The surface covered by this binder combines a helical face, carrying both hydrophobic and positively charged side chains, with a neighbouring β-strand and a nearby glutamate. It belongs to a RelE/StbE family addiction module toxin from Leptotrichia wadei, and the binder is a 122-residue nanobody.

Target sequence: MKYKVIIREKAEKQLNKLDNSIKLKIMRYIKQNLNETDNPKKFGKALRYNLKGFWRYQVENYRIIAKIEESELFILVVQINKRDKIYI

Starting nanobody: QVQLQESGGGLVQAGGSLRLSCAVSGSTDTPQLMGWYRQAPGKQREFVASISSGGSTNYRDSVKGRFTISRDNAKNTVYLQMNSLKPEDTAVYYCNAFAIDRGTGRTLVEYWGQGTQVTVSS

In silico complex, binder last:
Amino acid sequence: MKYKVIIREKAEKQLNKLDNSIKLKIMRYIKQNLNETDNPKKFGKALRYNLKGFWRYQVENYRIIAKIEESELFILVVQINKRDKIYI
Amino acid sequence: QVQLQESGGGLVQAGGSLRLSCAVSGSTDTPQLMGWYRQAPGKQREFVASISSGGSTNYRDSVKGRFTISRDNAKNTVYLQMNSLKPEDTAVYYCNAFAIDRGTGRTLVEYWGQGTQVTVSS
Repeated sequence: MKYKVIIREKAEKQLNKLDNSIKLKIMRYIKQNLNETDNPKKFGKALRYNLKGFWRYQVENYRIIAKIEESELFILVVQINKRDKIYI
Repeated sequence: QVQLQESGGGLVQAGGSLRLSCAVSGSTDTPQLMGWYRQAPGKQREFVASISSGGSTNYRDSVKGRFTISRDNAKNTVYLQMNSLKPEDTAVYYCNAFAIDRGTGRTLVEYWGQGTQVTVSS
């Protein structure tokens, strides 16, 4: 039972704007820890309030925001943003 | 199916130059990131250089100023120009690509070439 990671268009655009060093680290993280995982929640944290139903994963100062679709076995990566300490 | 084919490796004296090529075939999508890695016998594969779809580059500190990564979109080929080569640059050099594949619904895929040997003699 393996999840497939899908990179939504907004997340792709955000990823493409990143410096190559962090871009590589984020893509490697997704491939190694999320793609084809049988436990998509293992390294993530469930979000609350206005982001309830979403999960976040951290790579350095960046957050990967995803929705886990258990019936379809998808991890939909919807955003990749620099972590803002004011909002944490 | 995306395929990566390296060429341009060989034997060269210290101080010399080589240009590696990585031809990309089998895809209409531009990879988000392409790069070069190298692995010497008994050592871990290490990052050398990367180039994004937008042309931004990054380098391992030990090769900055000596190596230049570039791309030719018309030929769908990425190059690594290696100048001022040193014996410690001796390794198998691998081309790498990360792509978001629209044909599979935007899945993230990583591709590796088969490698090309670079040997720098003192």

All structures and binding effects here are computed predictions, and none is an experimental measurement. Numbering runs sequentially along each chain and follows no antibody scheme. Substitutions are always in the binder, and each design is built on and compared with the best so far, called the incumbent.

Design 1 makes S52D and N58D in CDR2, the second binding loop, and T107L and E110D in CDR3. Beforehand, S52 grazes target N20 and K23, N58 rests on target N20, T107 lies against target K4, and E110 forms salt bridges with target R28 and K31. The predicted outcome for engagement of the target is an improvement, and this design becomes the incumbent.

The nanobody shifts its position. D52 and D58 both meet target L24, and D58 pairs with target R28. L107 stays on target K4, while D110 keeps the bridge to target K31 and hydrogen-bonds to target N35. Among other rearrangements, binder Y37 reaches target K31 and binder Q32 loses its hydrogen bond to target E12. Giving target R28 and K31 an acidic partner each may help, but no single substitution can be credited.

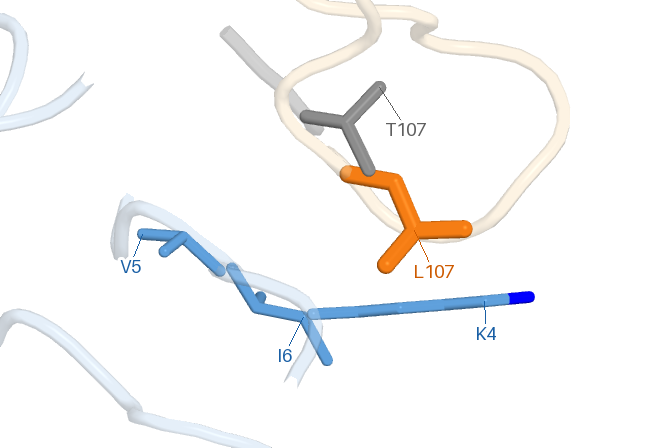
Binder T107L is shown beside target K4, V5 and I6, with the old side chain gray, the new one orange and target residues blue. Only one of the repeated predictions is pictured each time, with dashes for its possible hydrogen bonds; a bond that most other predictions lack is treated as absent in the text.

Design 2 combines D52T, R106Y and L108N. D52 touches target L24. R106 bonds backbone to backbone with target I7, lies against target E9 and forms a salt bridge with target E12. L108 pairs its backbone with target V5 and covers target V5 and I7. It would seem that these substitutions leave predicted affinity much lower. No reliable bound arrangement emerges, so the new contacts are unknown. Removing a charge pair and putting a polar amide against hydrophobic strand residues are both plausible costs.

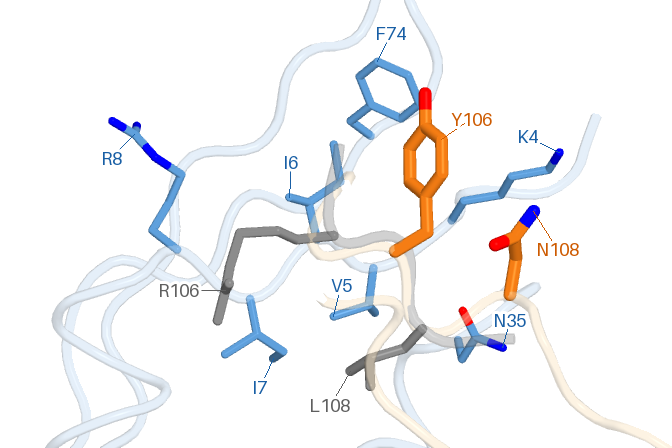
Binder R106Y and L108N are shown with target K4 through R8, N35 and F74.

Design 3 carries D52Y, G105M and D110H. In the incumbent, D52 sits on target L24, G105 skims target I6, and D110 engages target K31 and N35. The prediction flags this set as probably far looser than the incumbent. Y52 spreads over target K23, L24 and M27, and M105 reaches target I6 and F74. However, H110 only brushes target N35 and E36, and binder Y37 leaves target K31. The lost salt bridge may outweigh the added packing, or the larger side chains may fit poorly.

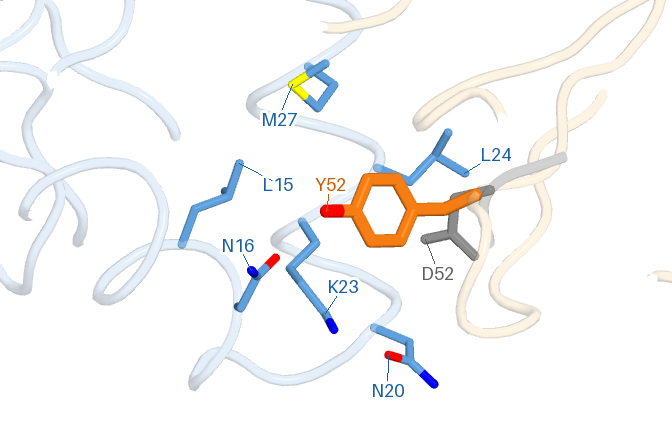
Binder D52Y is shown near target N20, K23, L24 and M27.

Design 4 introduces L33Y in CDR1, along with G54F, S56W and R102G. L33 lies on target M27 and R28, G54 makes a backbone hydrogen bond to target N20, S56 touches target N20 and L24, and R102 pairs with target E12. For this group, computed binding is much lower. The complex cannot be modelled with confidence. Three new aromatic rings could crowd the helical face, and glycine cannot replace arginine's charge.

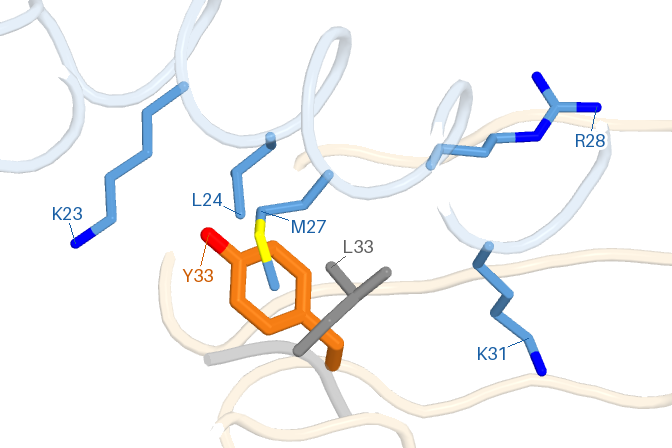
Binder L33Y is shown with target K23, L24, M27, R28 and K31.

Design 5 makes only S56G, removing the CDR2 side chain that rests on target N20 and L24. The predicted outcome for engagement is essentially no change, and the incumbent stays. G56 retains just a faint touch on those residues, which suggests that the serine's contacts contribute little.

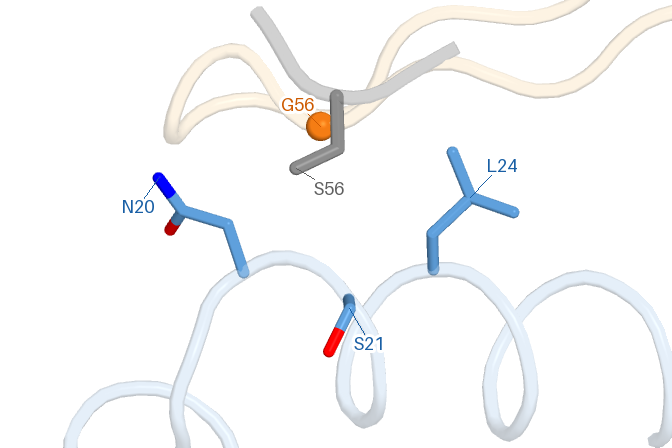
Binder S56G is shown beside target N20, S21 and L24.

Design 6 joins S50L, F98Y and D110W. S50 in CDR2 scarcely reaches target L24 and R28, F98 in CDR3 nestles among target M27, I30, K31 and N35, and D110 bonds to target K31 and N35. The trio would seem to leave modelled affinity far lower. No dependable placement is found. Tyrosine may push a hydroxyl into a largely nonpolar spot, while tryptophan adds bulk and removes the acid facing target K31.

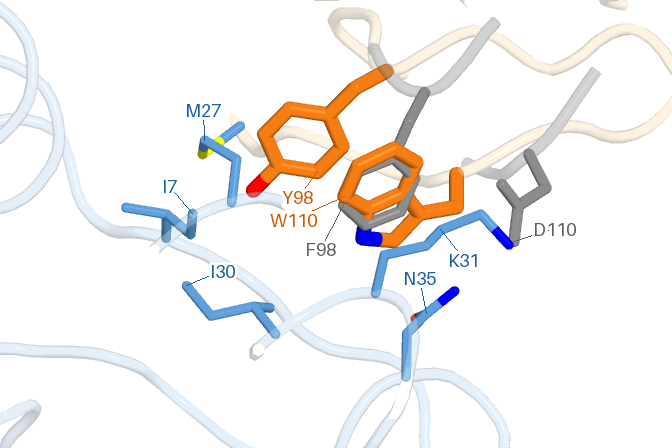
Binder F98Y and D110W are shown with target I7, M27, I30, K31 and N35.

Design 7 makes D58T, L107E and L108S. D58 contacts target L24 and pairs with target R28, while L107 and L108 run along the strand at target K4, V5 and I7. This set is flagged in the prediction as probably much looser than the incumbent. Its bound geometry is uncertain. Serine could still make backbone hydrogen bonds, so losing leucine's hydrophobic side chain at 108 is one suspect, and losing the charge at 58 is another.

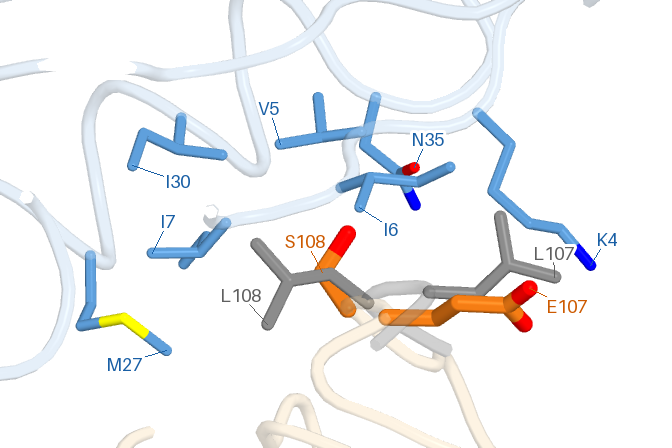
Binder L108S and L107E are shown with target K4 through I7, M27, I30 and N35.

Design 8 tests F98L alone, replacing the ring that contacts target M27, I30, K31 and N35. For F98L, predicted binding is lower. Leucine keeps target M27 and K31 but no longer reaches target I30 or N35, and binder D110 loses its hydrogen bond to the latter. Because this substitution stands alone, the inference is firmer: hydrophobicity seems insufficient here without the reach and shape of phenylalanine.

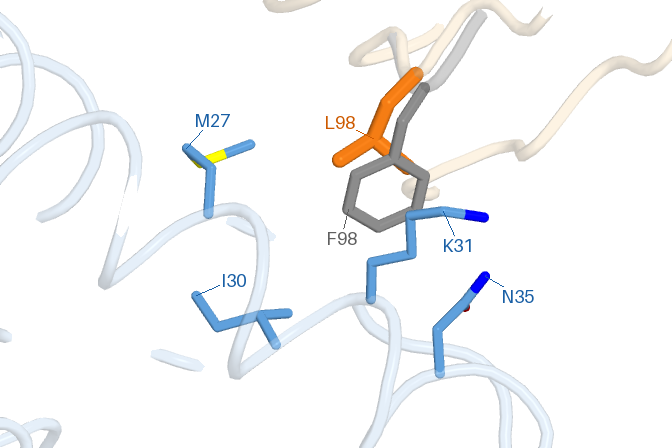
Binder F98L is shown against target M27, I30, K31 and N35.

Design 9 brings together S50R, F98M, R106K and D110S. S50 lies at the fringe of target L24 and R28, F98 fills the patch around target I30, R106 holds target I7, E9 and E12, and D110 engages target K31 and N35. The computed outcome for engagement is a large loss. There is no trustworthy structure to inspect, but adding a positive charge and removing a negative one near a basic helix is probably unfavourable, as is giving up the ring at 98.

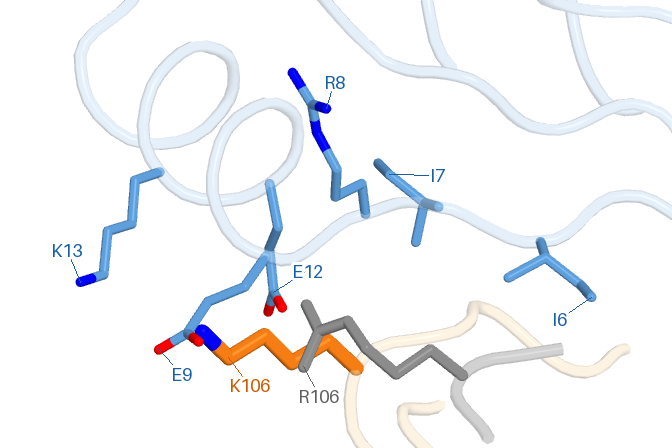
Binder R106K, laid onto the incumbent's pose, is shown with target I7, R8, E9 and E12.

Design 10 makes S53W in CDR2, where the serine hydrogen-bonds to target K23. It would seem that S53W leaves predicted affinity lower. Tryptophan finds no lasting contact, although binder L33 gains target L24 and binder R106 gains target I7. The likely cost is removing a polar partner of the lysine with nothing to take its place.

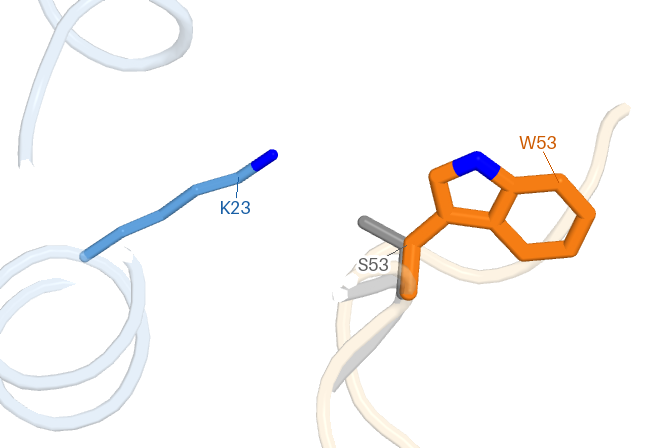
Binder S53W is shown beside target K23.

Design 11 combines L33P, R106S and D110Y. L33 rests on target M27 and R28, R106 spans target I7, E9 and E12, and D110 bonds to target K31 and N35. The prediction flags the combination as probably far looser than the incumbent. The nanobody cannot be placed reliably. Two salt-bridging side chains disappear together and proline may distort CDR1, but these effects cannot be separated.

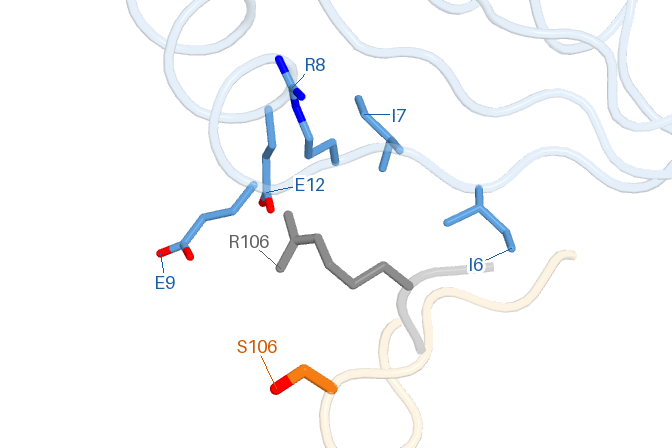
Binder R106S, overlaid on the incumbent's pose, is shown with target I6 through E9 and E12.

Design 12 carries S53F, F98G, I100T and L107I. S53 bonds to target K23, F98 covers the patch around target I30, I100 leans on target I7 and E12, and L107 touches target K4. For these four, expected binding is much lower. No convincing complex results. The earlier single substitutions at 53 and 98 suggest that losing the polar contact and the ring both matter, though the other changes may contribute.

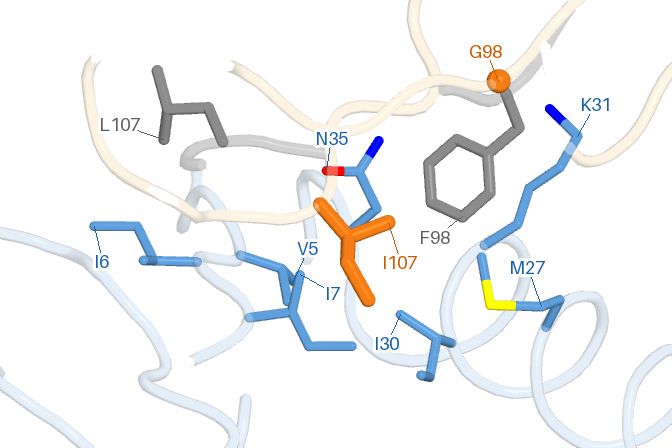
Binder L107I and F98G, placed on the incumbent's pose, are shown with target V5 through I7, M27, I30, K31 and N35.

Design 13 makes S53D, again replacing the serine that hydrogen-bonds to target K23. The predicted outcome for engagement is an improvement, and S53D is carried into the new incumbent. Aspartate forms a salt bridge with the same lysine. A short acidic side chain probably suits this spot because it preserves the polar contact and adds charge attraction.

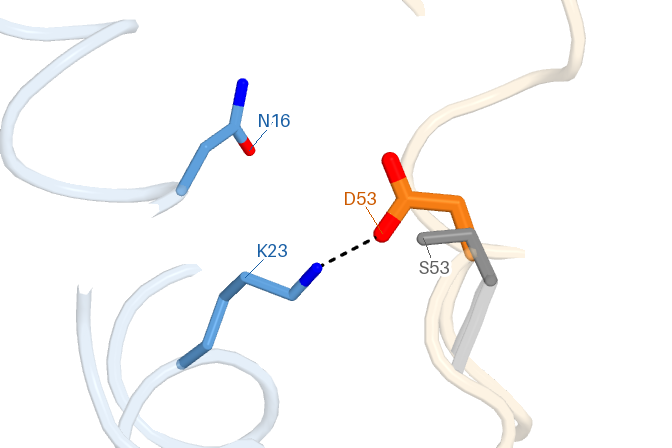
Binder S53D is shown with target N16 and K23.

Design 14 introduces D52V, S56G and T104R. D52 rests on target L24, S56 touches target N20 and L24, and T104 in CDR3 has no persistent target contact. These substitutions would seem to leave computed affinity higher, and all three enter the incumbent.

V52 fits against target N20, K23 and L24, G56 only grazes the surface, and R104 finds no steady partner. Binder D110 loses its hydrogen bond to target N35. Valine's compact hydrocarbon may suit the target's leucine better than a carboxylate does, especially since S56G alone is predicted to be neutral. Still, no design isolates D52V, and the contacts do not explain any effect of T104R.

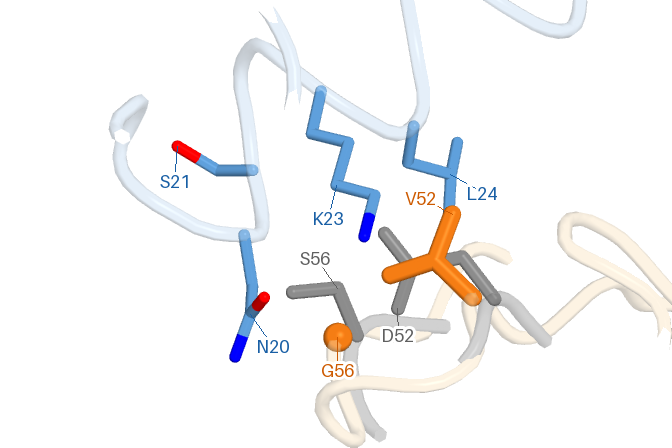
Binder D52V and S56G are shown with target N20, S21, K23 and L24.

Design 15 makes G55S, D58E and R106Y. G55 brushes target N20, and D58 touches target L24 while pairing with target R28. R106 bonds to the backbone of target I7, lies along target I7, R8 and E9, and bridges to target E12. For this set, modelled binding is lower.

S55 gains a hydrogen bond to target N20 as binder G54 loses its own, and E58 preserves the bridge to target R28. Y106 keeps only the backbone pairing with target I7. The loss of arginine's side-chain interactions is the likeliest cause, although the CDR2 changes may share in it.

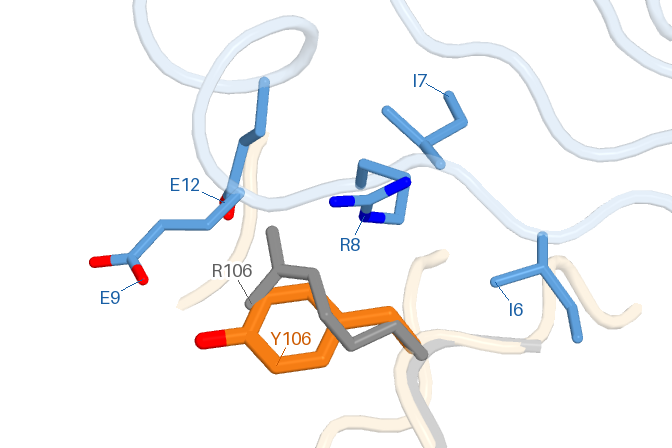
Binder R106Y is shown with target I6 through E9 and E12.

Design 16 combines G54D, F98I and R106H. G54 has a backbone hydrogen bond to target N20, F98 contacts target M27, I30, K31 and N35, and R106 follows target I7 through E9 and pairs with target E12. The predicted outcome for engagement is a large loss.

D54 keeps the backbone bond and adds a salt bridge to target K23, but I98 touches only target K31. H106 retains its bonds to target I7, yet offers target E12 a hydrogen bond in place of a salt bridge. Binder L108 trades target I7 for target N35. The new charge pair apparently cannot make up for the thinner CDR3 contacts.

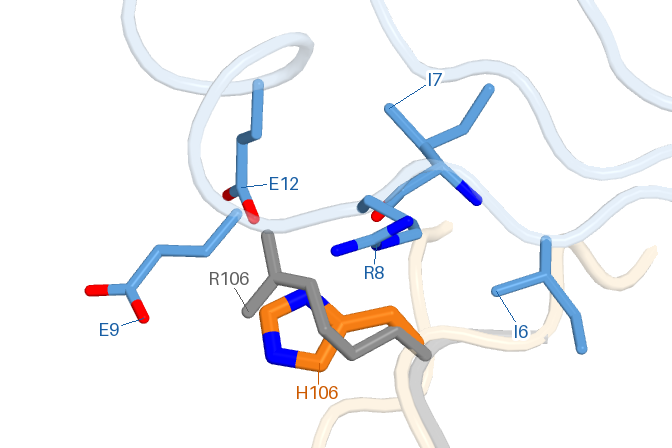
Binder R106H is shown with target I6 through E9 and E12.

The best design overall is design 14, which is predicted to bind far better than the starting nanobody. Relative to the start, it carries S52V, S53D, S56G, N58D, T104R, T107L and E110D.

Its sequence: QVQLQESGGGLVQAGGSLRLSCAVSGSTDTPQLMGWYRQAPGKQREFVASIVDGGGTDYRDSVKGRFTISRDNAKNTVYLQMNSLKPEDTAVYYCNAFAIDRGRGRLLVDYWGQGTQVTVSS

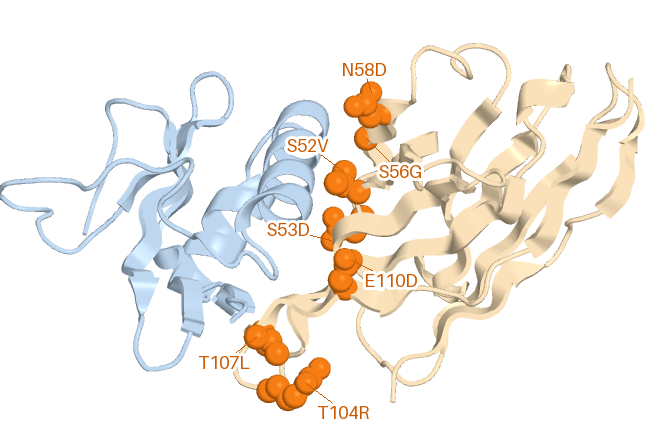
The whole final complex is shown with the target pale blue, the binder pale orange and the side chains that differ from the start as orange spheres.

On the helical face, the predictions favour short acids opposite the target's positive charges: binder D53 for target K23, binder D58 for target R28, and binder D110 for target K31. Only the first is tested in isolation. Between these charges they favour well-fitted hydrophobic side chains, most clearly phenylalanine at binder position 98, with leucine at 33 and a compact valine at 52.

Along the strand, they favour a CDR3 that pairs its backbone with target V5 and I7, covers target I7 with binder I100 and L108, and presents arginines at 102 and 106 to target E12. Binder position 56 appears to need no side chain. The clearest things to avoid are a bulky aromatic at 53 and loss of the ring at 98. Evidence from combined substitutions also argues against replacing the arginine at 106, putting a polar residue at 108, or removing the acid at 110.